The target is a VRR-NUC domain-containing protein.

Target sequence: MTTLSATGRLPAGHPIHTLTEKQLQGTITDMATLLGWRWFHVHDSRRSPAGFPDLVLVHPGQGRTLWRELKTAKGRVSPDQKVWLADLVAAGEDADVWRPADLASGRVLAELRGQG

Starting minibinder: NRKKILRKLISDFITISQETKDFLKKLKKFLAKGDDESEEGKKEKEELEKEGRKIFVKSMIFKSNLEDFLN

A model of the two together, with the target as the first chain:
Amino acid sequence: MTTLSATGRLPAGHPIHTLTEKQLQGTITDMATLLGWRWFHVHDSRRSPAGFPDLVLVHPGQGRTLWRELKTAKGRVSPDQKVWLADLVAAGEDADVWRPADLASGRVLAELRGQG
Amino acid sequence: NRKKILRKLISDFITISQETKDFLKKLKKFLAKGDDESEEGKKEKEELEKEGRKIFVKSMIFKSNLEDFLN
């Protein structure tokens, strides 16, 4: 992340890399809304099974559902979270982790646009 | 098709620029009031943060669309 690619990745010192989880969530869900997604973000994880993903997004027009665990740049994915993500993938769901670097690189936007 | 895409890019940039100008006016007014730790002041600050975030998101989408157009 320290070297800007020719395709316009945000630089390593850009404030996006210091986003808190709440700020990351707000930015991603604002982007998802603008791109036509409906979403639900778990507010109180104590009322969910351990490791259940924090964010679910649905786009009927694209025929897609995304399950995403949101983490800060240094945030750890717990063992329970890894199991949930793996089980969702094994069940045929699109489940993964998003971090601030994924916003910076354009990965989040590409996935929301169906460009993988 | 390429001409239509360019017109959309120009329109989006103009929209983002105007929203940024309007946002900066609101931010200047808010900052001129000084620190306001009341519930009203905290709510106004939060709304400004949300507004700035939306402009930032639109800019990211615009940048991606511009890169697609140039490639």

Every structure and every effect on binding described here is a computational prediction, not a measurement.

## Mutant 1: E49N, M60Q, N65D

With the replacements E49N, M60Q and N65D, the binder ranks worse than the starting design, which remains the current lead. Its Met60 rests against the target's Met31, whereas the more polar Gln60 only grazes that area, and its Val57 loses contact with target Thr27. Binder position 65 trades a hydrogen bond to target Arg113 for a salt bridge, while position 49 has no stable partner either way. Looser packing may explain the decline, but no single replacement can be blamed.

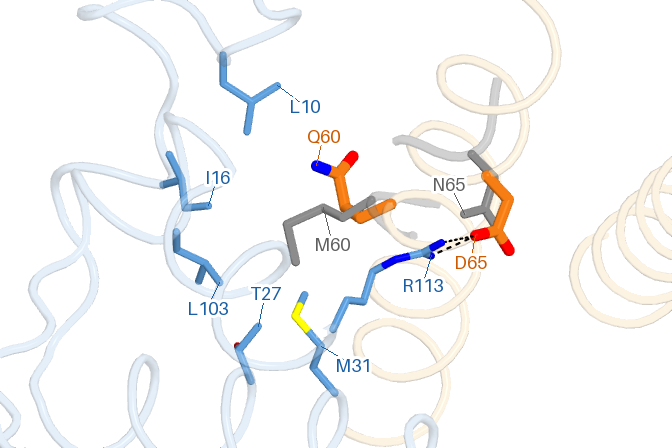
M60Q and N65D with target Met31 and Arg113, showing old side chains in gray, new ones in orange and target residues in blue. In every panel, a dashed line is a polar contact in that particular model; the discussion ignores those that don't recur across predictions.

## Mutant 2: E51M, F56W, S64A

The modelled interface improves with E51M, F56W and S64A, and this mutant becomes the current lead. Binder Phe56 lay against target His14, Ile16 and Thr27; in a shifted pose, Trp56 meets Arg9, Leu10, Thr27 and Leu103. The larger ring plausibly reaches more nonpolar surface, though its effect is not isolated. Binder Ala64 leans on target Arg113, giving up serine's hydrogen bond to it and its contact with Leu109. The binder's Val57 and Met60 loosen from target Thr27 and Met31 respectively, and position 51 stays unengaged.

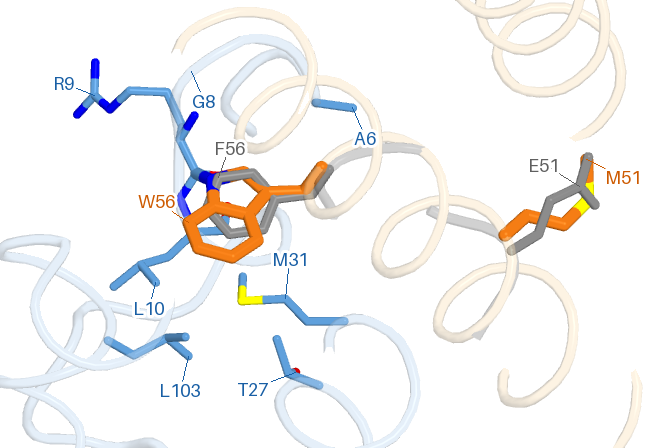
F56W and E51M with target Arg9, Leu10, Thr27 and Leu103, the old binder overlaid on the new pose.

## Mutant 3: R53Q, K54N, M60S

Together, R53Q, K54N and M60S are predicted to be very harmful. In the current lead, Arg53 lies along target Gly26 and Thr27 and forms a salt bridge with Asp30, while binder Lys54 and Met60 make only glancing contacts. The mutant cannot be placed reliably, so the cause is uncertain, but losing the positive charge opposite Asp30 is a reasonable suspect.

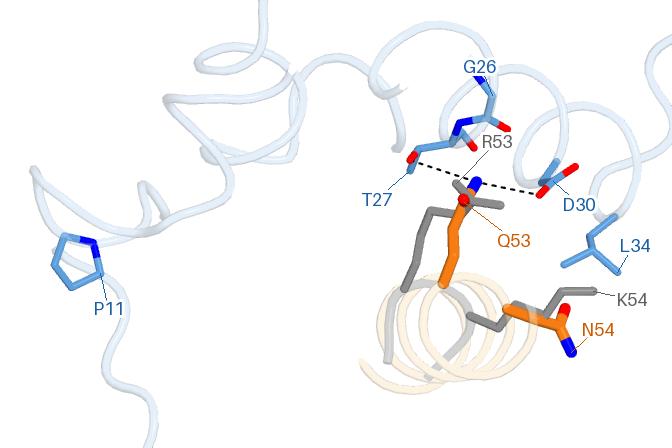
R53Q and K54N with target Gly26, Thr27 and Asp30.

## Mutant 4: K54R, I55V, N65D

The combination of K54R, I55V and N65D ranks about level with the current lead and is not kept. The pose shifts, but binder position 54 still only skims the target and position 55 has no lasting contact. Binder Asp65 forms a salt bridge with target Arg113, with no evident net benefit.

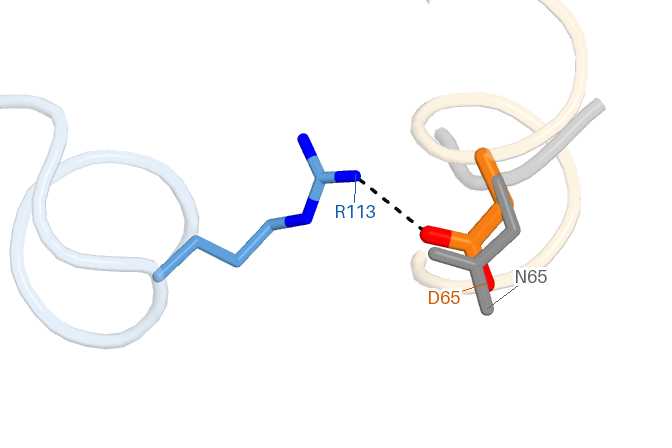
N65D with target Arg113.

## Mutant 5: E49W, M60Q

E49W and M60Q are jointly predicted to stabilize the complex, and both are carried forward. Where binder Glu49 had no stable partner, Trp49 settles against target His14, Leu19 and Gln23. The pose adjusts, and binder Trp56 picks up target Ile16. Position 60 is already marginal in this lead, so glutamine probably has little packing to lose. The broad aromatic ring at 49 is the likelier source of the gain, although the two replacements are not tested separately.

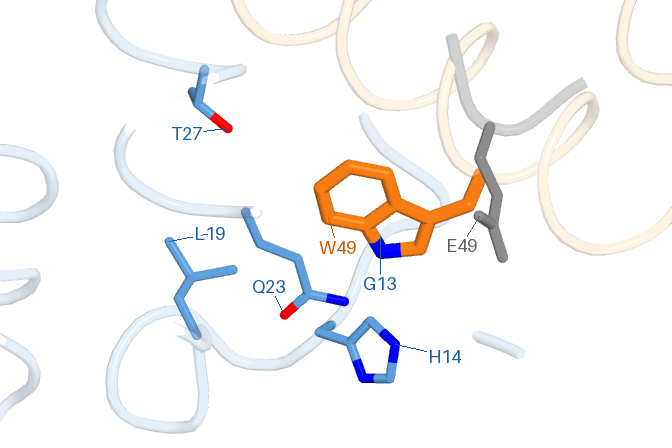
E49W with target His14, Leu19 and Gln23.

## Mutant 6: W56Y, F62Y

A mutant carrying W56Y and F62Y is predicted to bind more weakly than the current lead. Binder Trp56 spans target Leu10, Pro11, Ile16, Thr27 and Leu103, whereas Tyr56 keeps only Thr27. As the binder moves, its Trp49 also loses target His14. Position 62 engages nothing before or after, which suggests that the smaller ring at 56 covers this largely hydrophobic patch poorly.

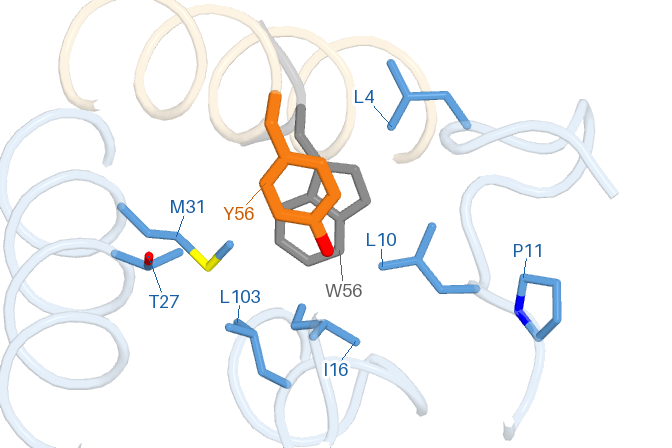
W56Y with target Leu10, Pro11, Ile16, Thr27 and Leu103.

## Mutant 7: Q18K, K28S, N65D

Q18K, K28S and N65D are predicted to be harmless, but bring no gain and are dropped. Positions 18 and 28, on the binder's first helix, make no persistent contact with the target. At the interface, the hydrogen bond to target Arg113 simply becomes a salt bridge.

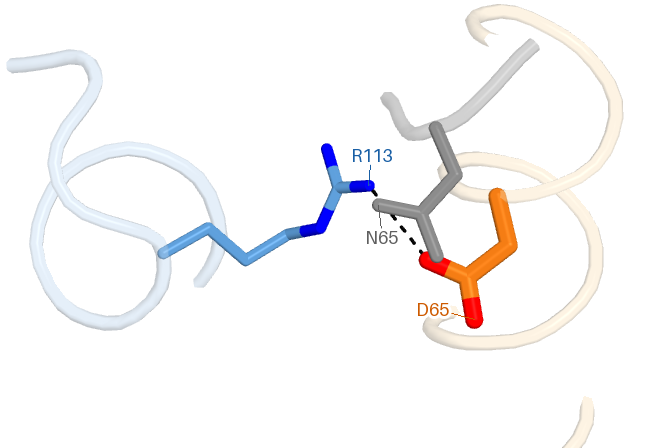
N65D beside the target's Arg113.

## Mutant 8: K29A, N65D

Pairing K29A with N65D leaves the ranking essentially unchanged, so the current lead stays. Neither lysine nor alanine at binder position 29 holds the target, and Asp65 pairs with target Arg113 in a shifted pose. The added attraction may be offset by the cost of stripping water from a charged group.

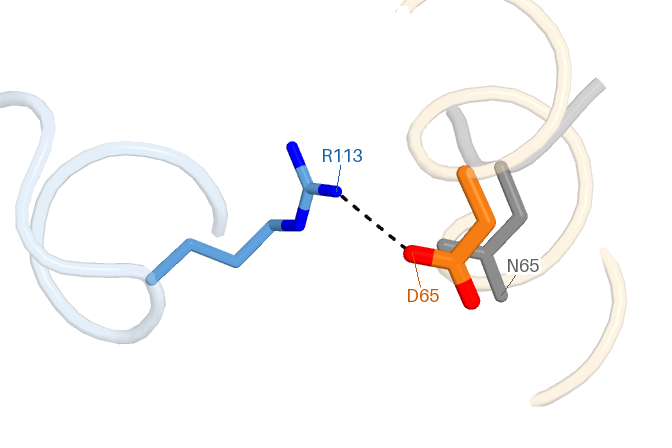
The N65D replacement and target Arg113.

## Mutant 9: K3L, N65D

With K3L and N65D, the modelled interface neither improves nor deteriorates appreciably, and the mutant is set aside. Binder position 3 has no steady partner in either form. The salt bridge to target Arg113 appears again, while binder Trp56 slips off target Ile16.

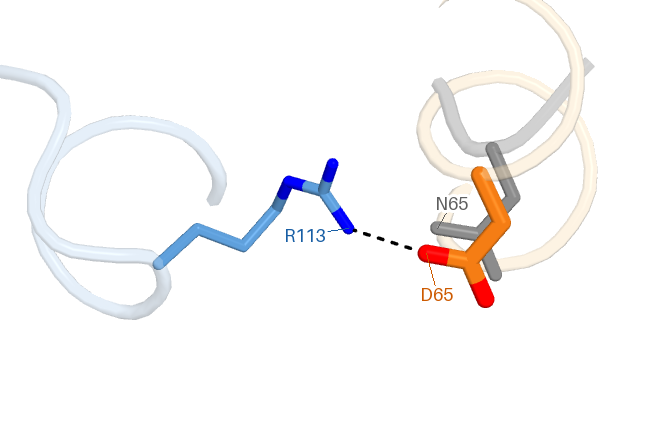
N65D next to Arg113 of the target.

## Mutant 10: Q18K, N65D

Q18K with N65D ranks much like the current lead and does not displace it. The pose moves, but binder Lys18 finds no partner and Asp65 makes its usual salt bridge. Target Arg113 appears about equally well served by a neutral amide or a carboxylate.

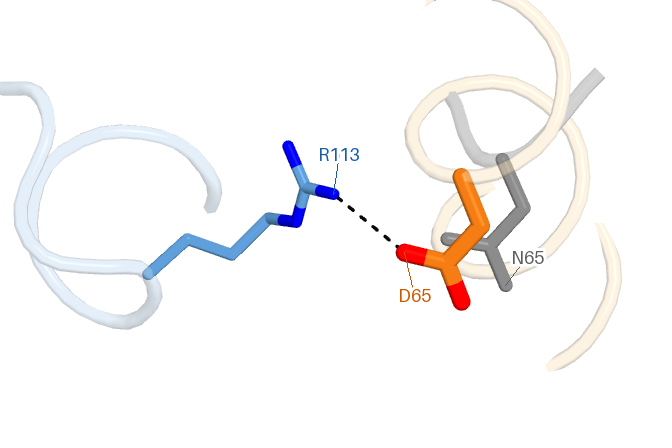
Target Arg113 and the binder's N65D replacement.

## Mutant 11: V57D, K58W

V57D and K58W are predicted to destabilize the complex severely. In the current lead, Val57 fits against target Asp30 and Met31, and Lys58 lies on target Leu34. No dependable pose emerges for the mutant. An aspartate beside Asp30 would be expected to repel it, though the bulk of tryptophan at 58 could also contribute.

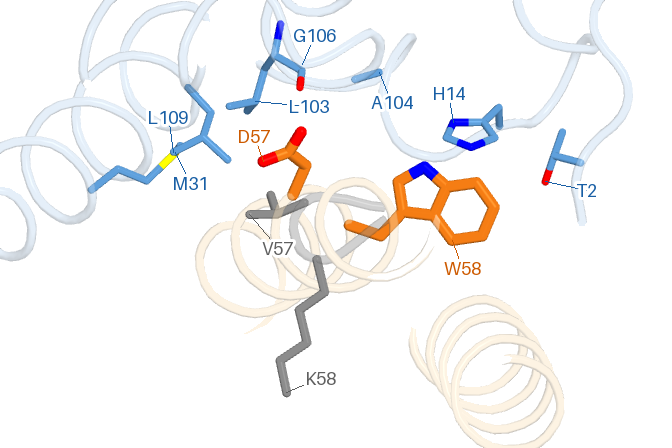
V57D and K58W with target residues including His14, Met31 and Leu103.

## Mutant 12: F23W, V57R

The F23W and V57R mutant ranks far worse than the current lead. Binder Phe23 had no stable target contact, and the mutant's placement is too uncertain to assign new ones. Arginine might seem a good match for target Asp30, yet mutants with either charge at 57 fare badly, suggesting that this site favors a compact nonpolar side chain. An effect of Trp23 on the binder's fold cannot be excluded.

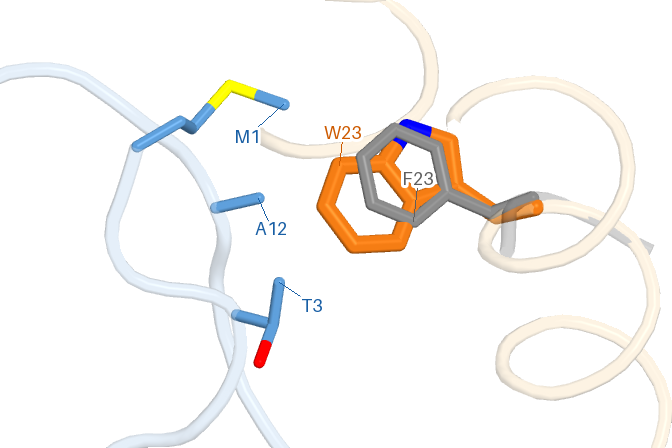
F23W overlaid on the earlier design's pose, with target Met1, Thr3 and Ala12.

## Mutant 13: K3L, I55S

K3L combined with I55S is predicted to be helpful, making this mutant the current lead. Binder Ile55 brushed target Arg9, but in the shifted pose neither Ser55 nor Leu3 has a lasting target contact. The contacts do not explain the gain. K3L brought no benefit alongside N65D, which hints at a role for I55S without establishing it.

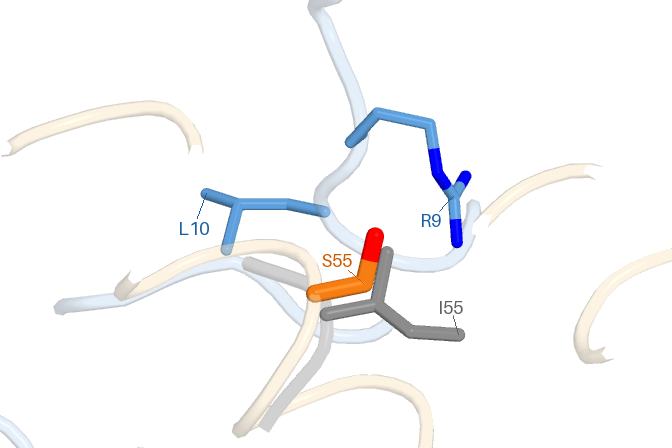
I55S with target Arg9 and Leu10.

## Mutant 14: I61H, N65L

The modelled interface deteriorates sharply with I61H and N65L. The current lead's Ile61 nestles against target Leu34 and Leu35, and its Asn65 hydrogen-bonds to target Arg113; the mutant has no trustworthy pose. Polar histidine probably suits the leucines poorly, and a leucine side chain cannot accept a hydrogen bond, so either replacement could be responsible.

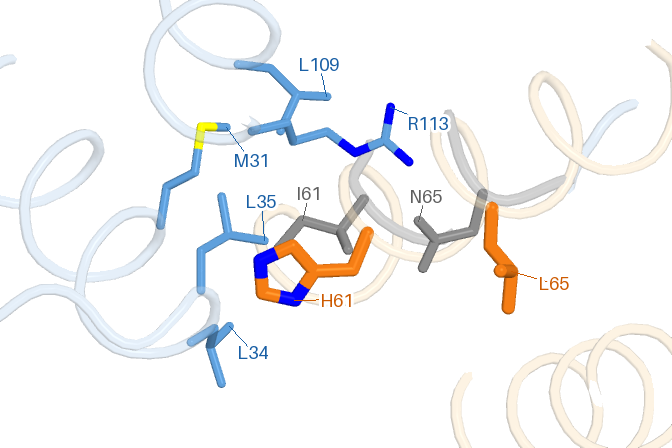
I61H and N65L overlaid on the earlier design's pose, with target Leu34, Leu35 and Arg113.

## Mutant 15: W56T, N65Q

With W56T and N65Q, the design is predicted to bind much more weakly. Binder Trp56 covered target Ile16, Thr27 and Leu103, which the small Thr56 seems unable to reach. Gln65 merely grazes target Arg113 instead of hydrogen-bonding to it, and binder Val57 loses target Asp30 as the pose changes. Both replacements may contribute.

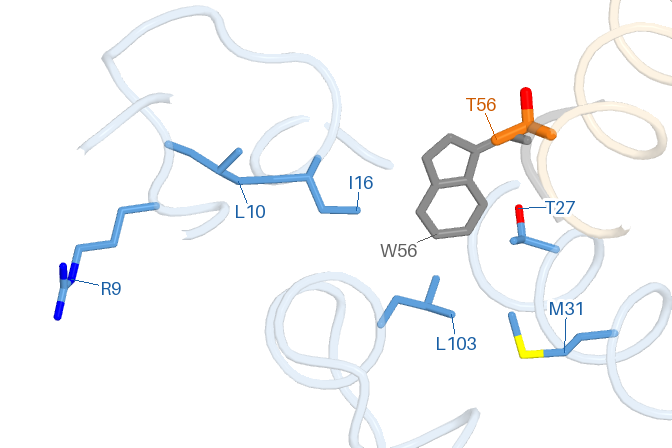
W56T with target Ile16, Thr27 and Leu103.

## Mutant 16: F13L, L24E

F13L and L24E are predicted to be roughly neutral and are not retained. Both sit on the binder's first helix. Although the pose shifts, position 13 stays unengaged and Glu24 gains only a faint contact with target Met1, consistent with the second helix carrying the interface.

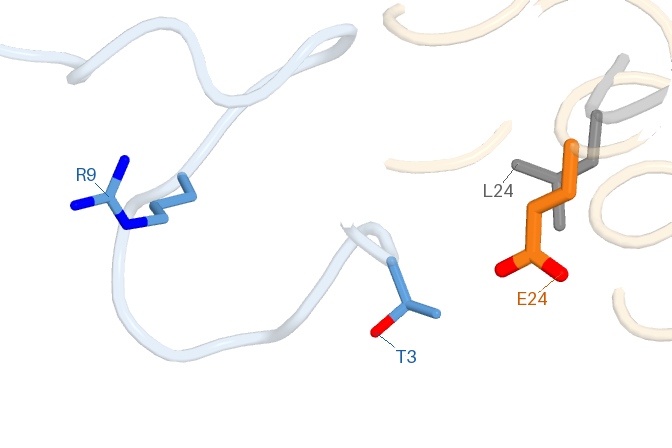
L24E with target Thr3 and Arg9.

## Mutant 17: W56F, F62V

Introducing W56F and F62V gives a mutant that ranks far worse than the current lead. The binder repositions, and its Phe56 keeps target Thr27 but loses Ile16 and Leu103. This echoes the tyrosine mutant and again points to ring size. Position 62 has no steady target contact in either form, though valine could alter packing within the binder.

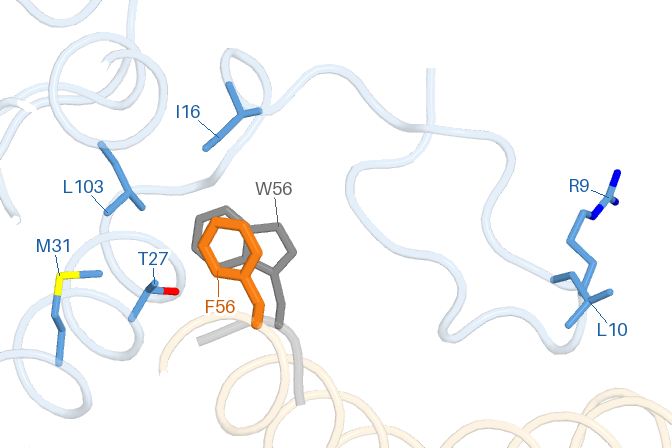
W56F with target Ile16, Thr27 and Leu103.

## The final design and what the predictions favor

The best design is mutant 13, which ranks far better than the start and carries K3L, E49W, E51M, I55S, F56W, M60Q and S64A.

Final sequence: NRLKILRKLISDFITISQETKDFLKKLKKFLAKGDDESEEGKKEKEELWKMGRKSWVKSQIFKANLEDFLN

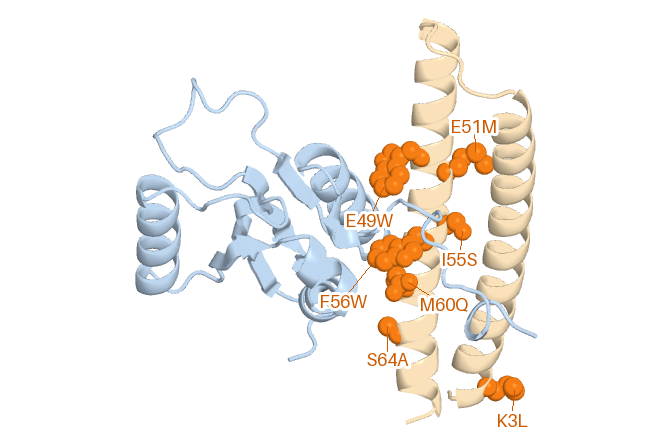
The whole final complex, with the target in pale blue, the binder in pale orange and side chains that differ from the start as orange spheres.

The predictions favor a binder whose second helix presents large aromatic and compact hydrophobic side chains. Trp49 covers target His14, Leu19 and Gln23, and Trp56 covers Ile16, Thr27 and Leu103. Binder Val57 fits against target Asp30 and Met31, Lys58 against Leu34, and Ile61 against Leu34 and Leu35. Polar partners complete the modelled interface: binder Arg53 pairs with target Asp30, while target Arg113 meets the binder's small Ala64, hydrogen-bonding Asn65 and acidic Asp68.

Aspartate at binder position 65 is tolerated without predicted benefit, and most first-helix replacements accompany little change. Because the replacements come in groups, the warnings are inferences: the predictions argue against anything smaller than tryptophan at 56, a charge at 57, losing the positive charge at 53, a polar residue at 61 and a nonpolar one at 65.